# Nanobody variants against a PqqD family protein

The target was a PqqD family protein from a Flavobacteriaceae bacterium.

Target sequence: MNKITKIKITKEEYKNISKYTAIPIGIVFLEEKKGCYLQGNKEDFEKLLDKLSNYFVEHGTDKKEEINAIGYNIERLIDKLSIIYDEN

Starting nanobody, numbered sequentially along the chain: EVQLVESGGGLVQPGGSLRLSCAASGRTPDTYFEGWYRQAPGKGRELVAGIITRYDLTGYADSVKGRFTISRDNAKNTLYLQMNSLRPEDTAVYYCAFVERADYGNGRTTPAYWGQGTLVTVSS

Structure prediction before any mutation:
């Protein structure tokens, strides 16, 4: 069965994800004593990564083809969430 | 030191397909991002498809999603754009461009390397 993964994020990162895209229904936001987390299975995190990649292409560069603040935020989120591809 | 050469453009009827290639020569760059841009007459360049290279995550502009597919062949050091269901509004000069990982880590950057472009004309 699908492994459940819990990925530490900040509240600000969660707010940014929510601004950029609808979060797949199988991913839940957890606010715990030790910090904030996203929790879900690999398939739902892959859907989230796809949505973020599309948002990056549509909004993550400015008119001079430079990566803007949104683009940097998405890249950092992708790095964090891509832990699902590590051997855990 | 890295040179990008686009090929595969041409004249095609609406509904047709083309496959663009972007061959990299010289040293092999360590890229963070590889993208296809296009520039229609009188307009700025726009990003239409890209790969965030660490995890091969692909993204597409809304105007091409479902019709275009970006891919890489790392052994051949080549980036591809498969364009299906072409429309007259896809008419543009298409460029590939790479952002190097080192440049990305130093803040906002333009792509460090651009090709010369290949013309795609979609017309009856």
């Amino acid at each position: 069965m699908n492994k459940i993964t819990k990925i530490k994020i900040t509240k600000e990162e969660y707010k940014n994800i929510s601004k950029y895209t609808a979060i797949p229904i199988g991913i839940v936001f957890l606010e715990e004593k030790k910090g904030c987390y996203l929790q879900g299975n690999k398939e739902d995190f892959e859907k989230l990564l796809d949505k973020l990649s599309n948002y990056f292409v549509e909004h993550g560069t400015d008119k001079k083809e430079e990566i803007n603040a949104i683009g940097y935020n998405i890249e950092r989120l992708i790095d964090k969430l891509s832990i699902i591809y590590d051997e855990n | 030191e890295v040179q990008l050469v686009e090929s595969g453009g041409g004249l095609v009827q609406p509904g047709g397909s083309l496959r663009l290639s972007c061959a990299a020569s010289g040293r092999t760059p360590d890229t963070y991002f590889e993208g296809w841009y296009r520039q229609a007459p009188g307009k700025g360049r726009e990003l239409v498809a890209g790969i965030i290279t660490r995890y091969d995550l692909t993204g597409y502009a809304d105007s091409v999603k479902g019709r275009f597919t970006i891919s890489r062949d790392n052994a051949k050091n080549t980036l591809y754009l498969q364009m299906n269901s072409l429309r007259p509004e896809d008419t543009a000069v298409y460029y590939c461009a790479f952002v190097e990982r080192a440049d990305y880590g130093n803040g906002r950057t333009t792509p460090a390397y651009w090709g010369q472009g290949t013309l795609v004309t979609v017309s009856s």

All structures and effects on binding described here were computed, and none was tested by experiment.

1. The first mutation was R to N at position 108, in the binder's CDR3, where the arginine had no stable contact with the target. The calculation disfavored it, and the starting design remained the parent. The variant could not be placed reliably on the target, leaving the loss unexplained.

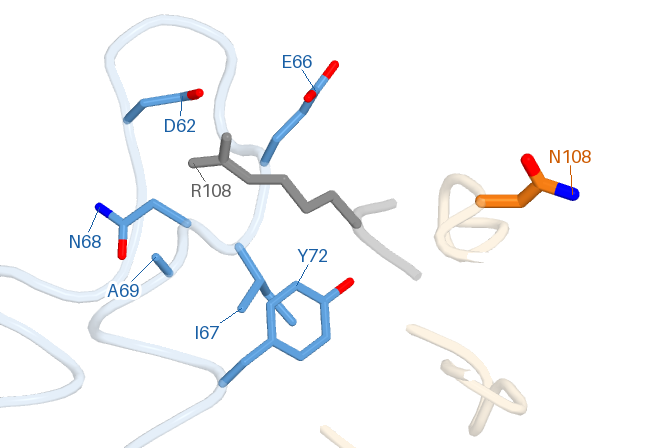
R to N at position 108, overlaid on the parent's pose, with the old side chain gray, the new one orange and target residues, including E66 and I67, blue. Dashes in these pictures mark polar contacts in a single prediction; only those that persist from model to model count as bonds in the text.

2. F to I at position 33 in CDR1 came with Y to N at position 55 in CDR2. The phenylalanine had rested on target F56, and the tyrosine on target S82 and Y85. The pair was disfavored and gave no dependable binding geometry. Removing two aromatic rings probably cost packing, though neither mutation could be singled out.

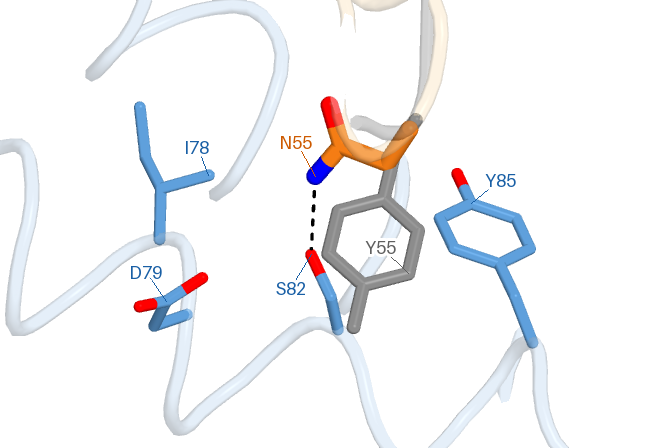
Y to N at position 55, with target S82 and Y85.

3. R to P at position 108 again replaced the arginine that lacked a steady partner. This too was disfavored by the calculation. The modeled placement was too uncertain to suggest why.

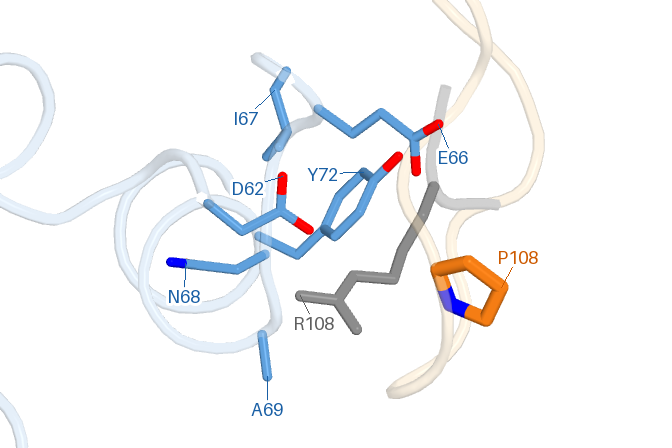
R to P at position 108, with target E66, I67 and Y72.

4. This variant combined L to Y at position 57 in CDR2 with G to H at position 107 in CDR3. The leucine had lain against target L49 and I78, while the glycine backbone hydrogen-bonded to target Y72. The calculation disfavored the combination, and no convincing complex emerged. Either larger side chain may have crowded the interface.

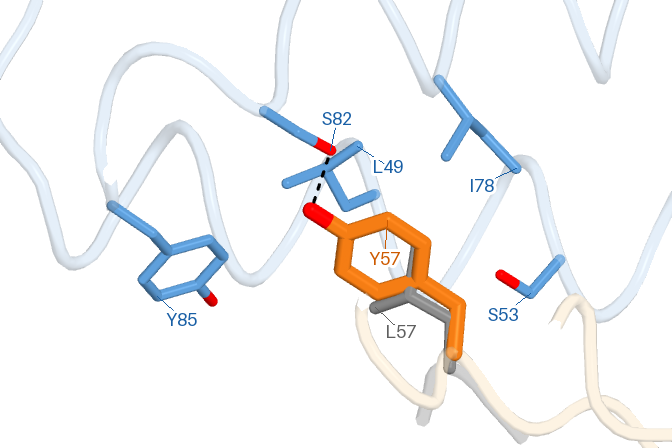
L to Y at position 57, with target L49 and I78.

5. I to F at position 52 replaced a CDR2 side chain that only grazed target S53, F56 and I78. The variant was strongly favored and became the parent. The phenylalanine packed against all three, suggesting that its ring filled a largely hydrophobic space the isoleucine had left open. Binder L57 and the T58 backbone also engaged target S53, and binder Y55 hydrogen-bonded to target D86. These gains apparently outweighed the loss of binder R54's salt bridge to target D79 and some contacts of binder Y104.

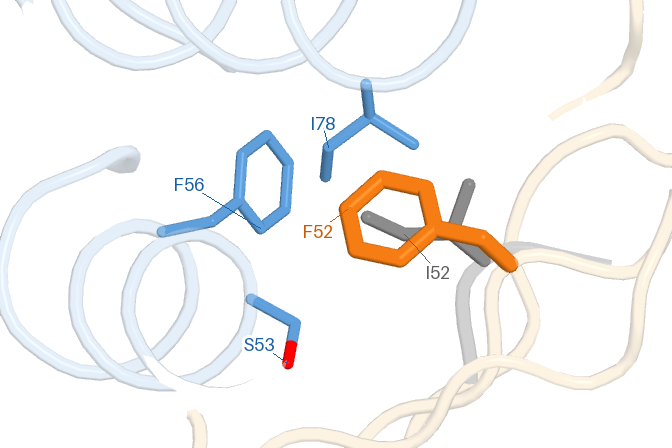
I to F at position 52, with target S53, F56 and I78.

6. L to V at position 57 shortened a side chain touching target L49, S53 and I78. The calculation showed no clear preference, so the leucine stayed. Valine reached only target I78, but binder F52 gained packing on target E75 and binder R54 recovered its salt bridge, which may have compensated.

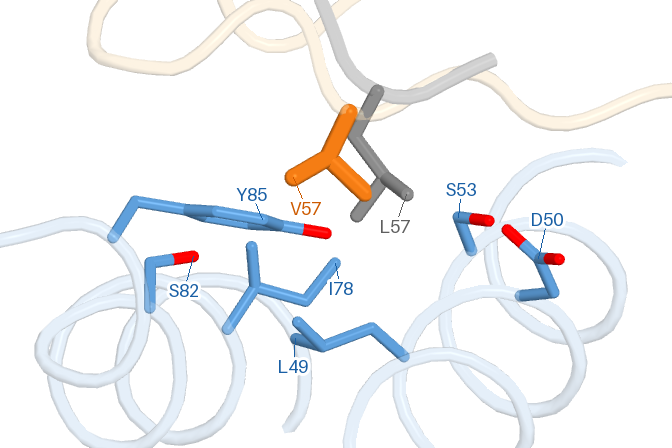
L to V at position 57, with target L49, S53 and I78.

7. Y to H at position 55 was paired with Y to T at position 104 in CDR3. Binder Y55 had contacted target S82, Y85 and D86, while Y104 lay against target E75 and D79, hydrogen-bonding to the latter. The result was about level with the parent and was not kept. Histidine held only target Y85, and threonine had no lasting contact, so the lost interactions probably contributed little.

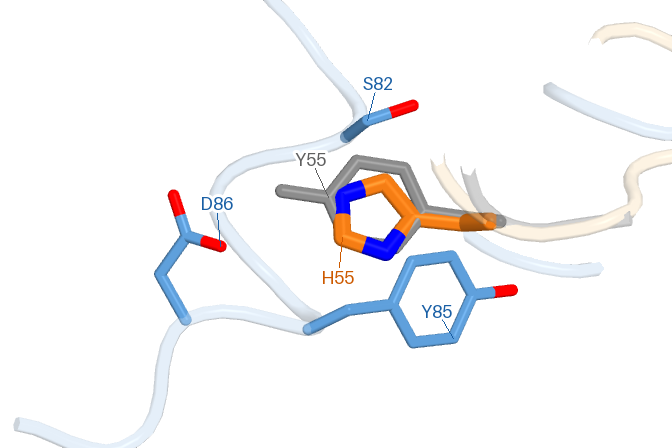
Y to H at position 55, with target S82, Y85 and D86.

8. Next came Y to S at position 55 and G to A at position 107. The tyrosine had engaged target S82, Y85 and D86, and the glycine backbone target Y72. This variant was disfavored. Serine only brushed target I78 and S82, alanine lost the hydrogen bond to target Y72, and binder Y104 lost contacts as well. The missing ring or a disturbed CDR3 could each have been responsible.

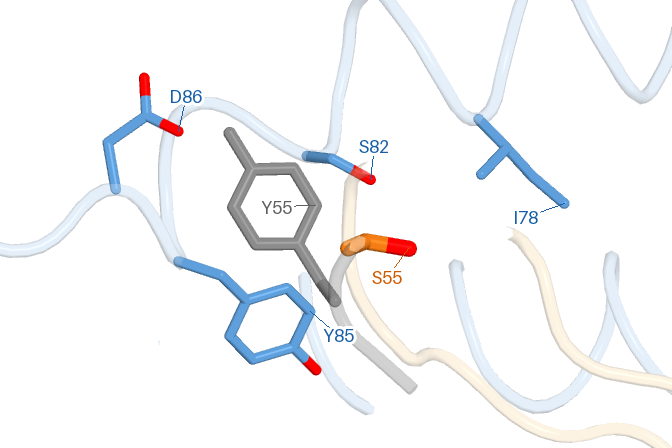
Y to S at position 55, with target I78, S82 and Y85.

9. Y to H at position 55 was then made alone, replacing the ring that packed on target S82 and Y85 and hydrogen-bonded to D86. It was neither favored nor disfavored, and the parent stood. Histidine again retained just target Y85, suggesting that ring packing there was enough and the hydrogen bond dispensable.

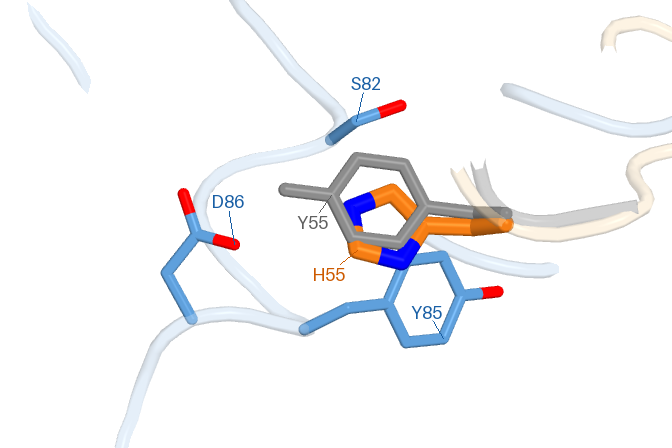
Y to H at position 55, beside target S82, Y85 and D86.

10. Two CDR2 neighbors changed together, T to N at position 58 and G to A at position 59. The threonine backbone had hydrogen-bonded to target S53, and the glycine skimmed target S53, N54 and V57. The calculation strongly disfavored the pair. Alanine pressed on target S53, while asparagine lost the hydrogen bond and made only glancing contacts. The added methyl may have held the backbone off the target helix, although the asparagine could also have contributed.

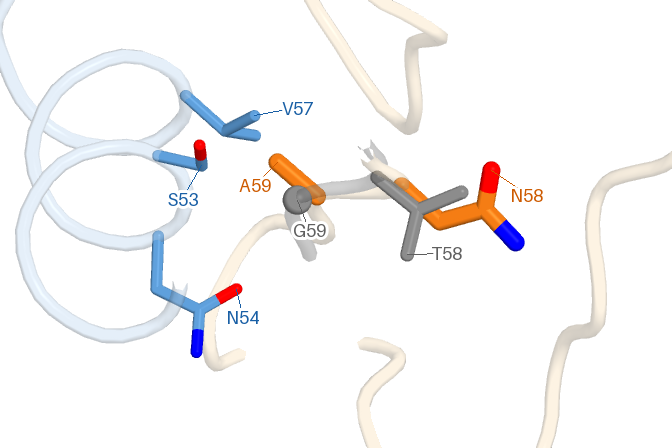
T to N at position 58 and G to A at position 59, with target S53, N54 and V57.

11. F to Y at position 33 was combined with R to P at position 108. The phenylalanine had packed on target F56, and in this parent the arginine formed a salt bridge with target D62 and touched target E66. The variant was favored, and both mutations were carried forward. Tyrosine kept the packing, proline lightly touched target E66 and I67, and the binder's G59 backbone gained a hydrogen bond to target S53. Proline may have steadied CDR3, but it had been disfavored alone in the starting design, so any benefit would depend on context. The tyrosine could equally have supplied the gain.

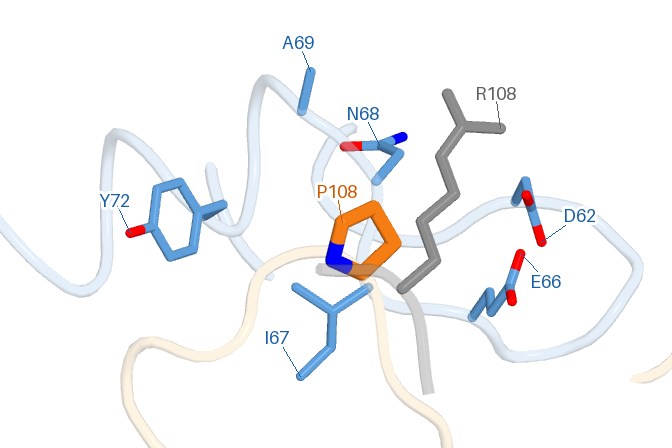
R to P at position 108, with target D62, E66 and I67.

12. Y to W at position 33 and P to I at position 108 replaced the ring on target F56 and the proline near target E66 and I67. Together they were heavily disfavored. Tryptophan still met target F56, but isoleucine found no steady partner, and hydrogen bonds from binder G59, Y104 and T109 disappeared. A bulkier ring or a looser loop may have shifted the binder out of register.

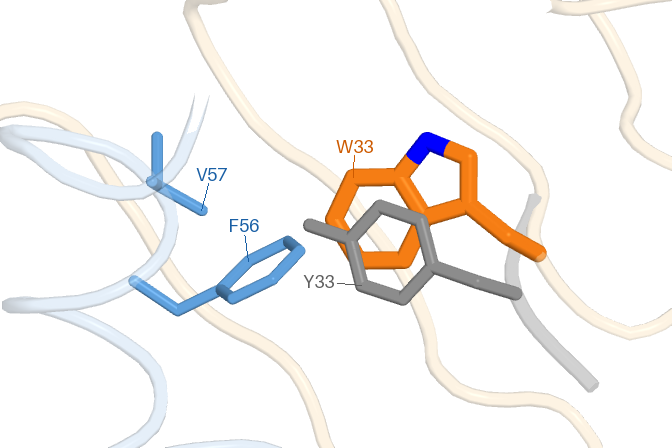
Y to W at position 33, with target F56 and V57.

13. G to D at position 50 altered a CDR2 glycine in faint contact with target V57. The calculation disfavored it by a wide margin. Aspartate sat at the edge of target F56 and V57, and binder G59 lost its hydrogen bond to target S53. The likely cost was forcing a charged group into a tight, nonpolar space.

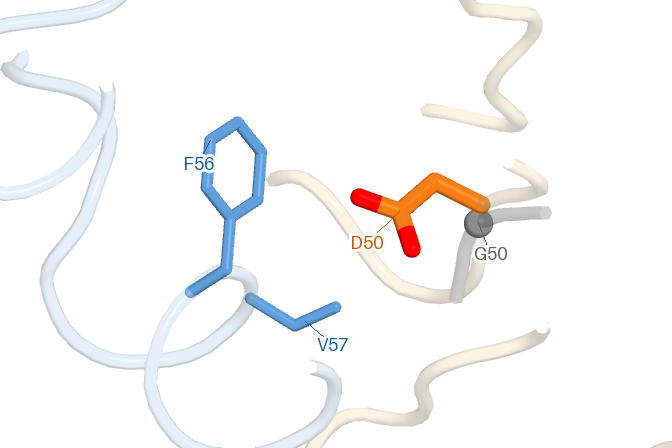
G to D at position 50, with target F56 and V57.

14. Y to H at position 55 returned alongside V to Y at position 99 in CDR3. The old tyrosine had contacted target S82, Y85 and D86, whereas the valine had no regular contact. Favored by the calculation, this variant became the parent. Histidine kept target Y85, and the new tyrosine packed on target I67 and hydrogen-bonded to the target's E65 backbone. Binder R101 also gained a salt bridge to target D79. Since the histidine alone had been neutral in an earlier parent, the longer reach of binder Y99 probably explained the gain.

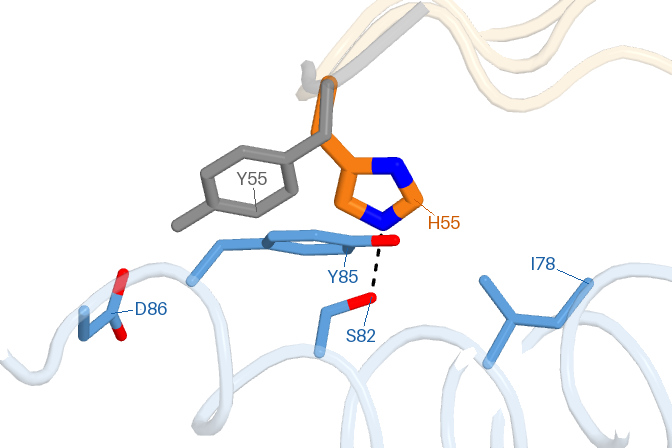
Y to H at position 55, with target I78, S82, Y85 and D86.

15. G to A at position 50 accompanied F to R at position 52. The glycine had bordered target V57, and the phenylalanine nestled among target S53, F56 and I78. The variant was disfavored. Alanine added no contact, while arginine kept target I78 but left S53 and F56, forming salt bridges with target E75 and D79. Binder R54 and R101 each lost a salt bridge. Charge pairing seemed a poor substitute for aromatic packing, though the alanine's effect was not isolated.

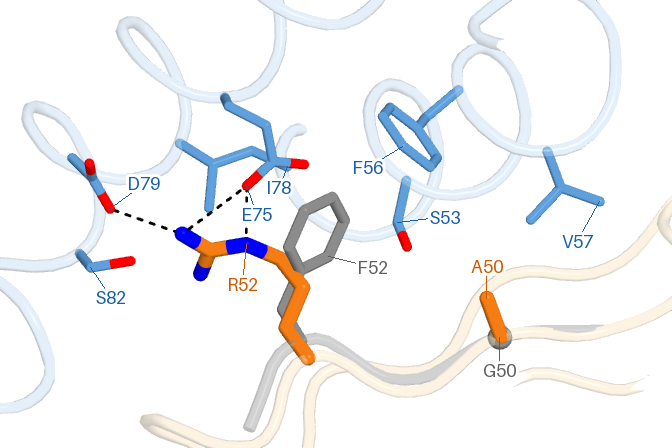
G to A at position 50 and F to R at position 52, with target F56, V57, E75 and D79.

16. Within CDR3, Y to H at position 99 was joined by T to Y at position 110. The old tyrosine had engaged target E65 and I67, and the threonine target E66. The calculation disfavored the result. Histidine scarcely reached the former partners, and the new tyrosine packed on target I67 and Y72 and hydrogen-bonded to E75. Binder T109 lost its packing and backbone pairing with target I67, so the added contacts may have displaced more useful ones.

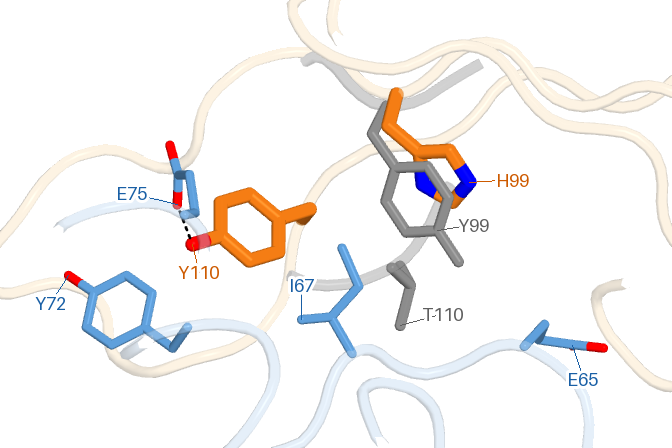
Y to H at position 99 and T to Y at position 110, with the parent overlaid on the variant's pose near target E65, I67, Y72 and E75.

17. Y to I at position 32 in CDR1 came with Y to T at position 104. Binder Y32 had leaned on target I67 and E75, while Y104 had no persistent contact in this parent. The calculation was essentially indifferent, and neither mutation was kept. Neither new residue engaged the target steadily, but binder F52 picked up target E75, possibly offsetting the loss.

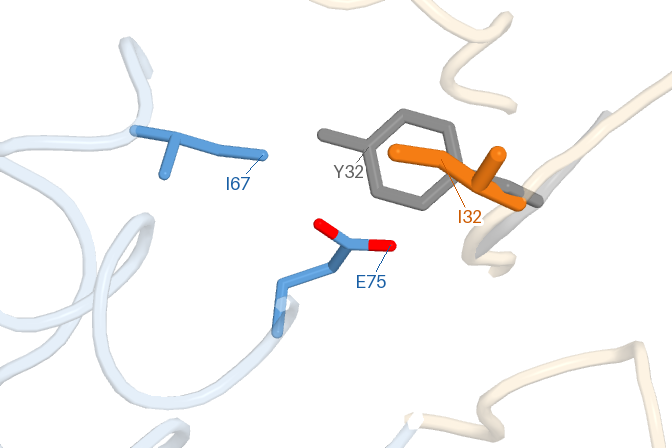
Y to I at position 32, with target I67 and E75.

18. Y to N at position 32 replaced the same ring on target I67 and E75. The variant roughly tied with the parent, which was retained. Asparagine hydrogen-bonded to target E75, while the salt bridges from binder R54 to target D86 and binder R101 to target D79 vanished. Neither the ring nor those bridges appeared essential.

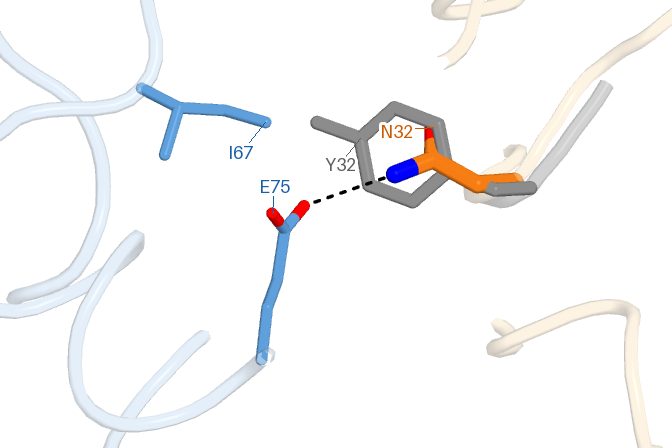
Y to N at position 32, with target I67 and E75.

19. H to F at position 55 was paired with R to N at position 101. The histidine had rested on target Y85, and the arginine bridged target E75 and D79. No clear preference emerged, so the parent stayed. Phenylalanine packed on target S82 and Y85, whereas asparagine had no stable partner and binder P108 and T109 lost some contacts. Either the salt bridges mattered little or the extra packing balanced their loss.

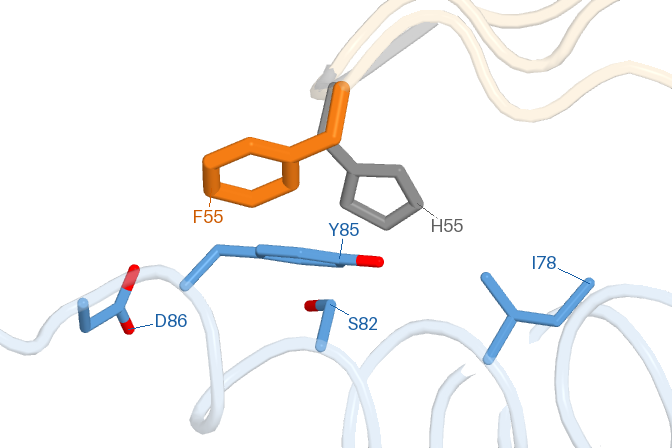
H to F at position 55, with target S82 and Y85.

The best design was variant 14, strongly favored over the start and with a confidently predicted interface. It carried F to Y at position 33, I to F at position 52, Y to H at position 55, V to Y at position 99 and R to P at position 108.

Final sequence: EVQLVESGGGLVQPGGSLRLSCAASGRTPDTYYEGWYRQAPGKGRELVAGIFTRHDLTGYADSVKGRFTISRDNAKNTLYLQMNSLRPEDTAVYYCAFYERADYGNGPTTPAYWGQGTLVTVSS

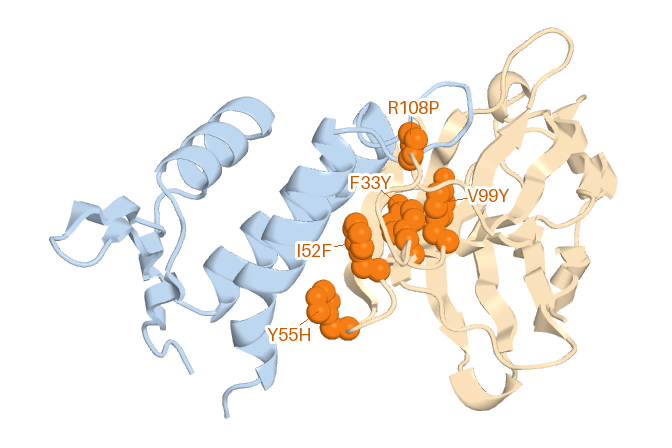
The final complex, with the target pale blue, the binder pale orange and the side chains that differ from the start as orange spheres.

The predictions favored aromatic packing against the target's helices. The clearest case was binder F52 among target S53, F56 and I78, supported by F or Y at position 33 on target F56, a ring (Y, H or F) at 55 on target Y85, and L or V at 57 on target I78. They also favored keeping binder G50, T58 and G59, where CDR2 ran close to the target and hydrogen-bonded to its S53. At the target's E65 to I67 loop, the preferred arrangement had binder Y99 reaching in and T109 pairing backbone to backbone, with framework Y37, R45 and W114 against target E65. Binder positions 32, 101 and 104 appeared tolerant.

The calculation argued most directly against aspartate at binder position 50. On the evidence of paired mutations, it also argued against altering 58 and 59, placing isoleucine or tryptophan at 33, tyrosine at 57 or a small polar residue at 55, shortening Y99, and trading the F52 ring for salt bridges, even on so acidic a surface.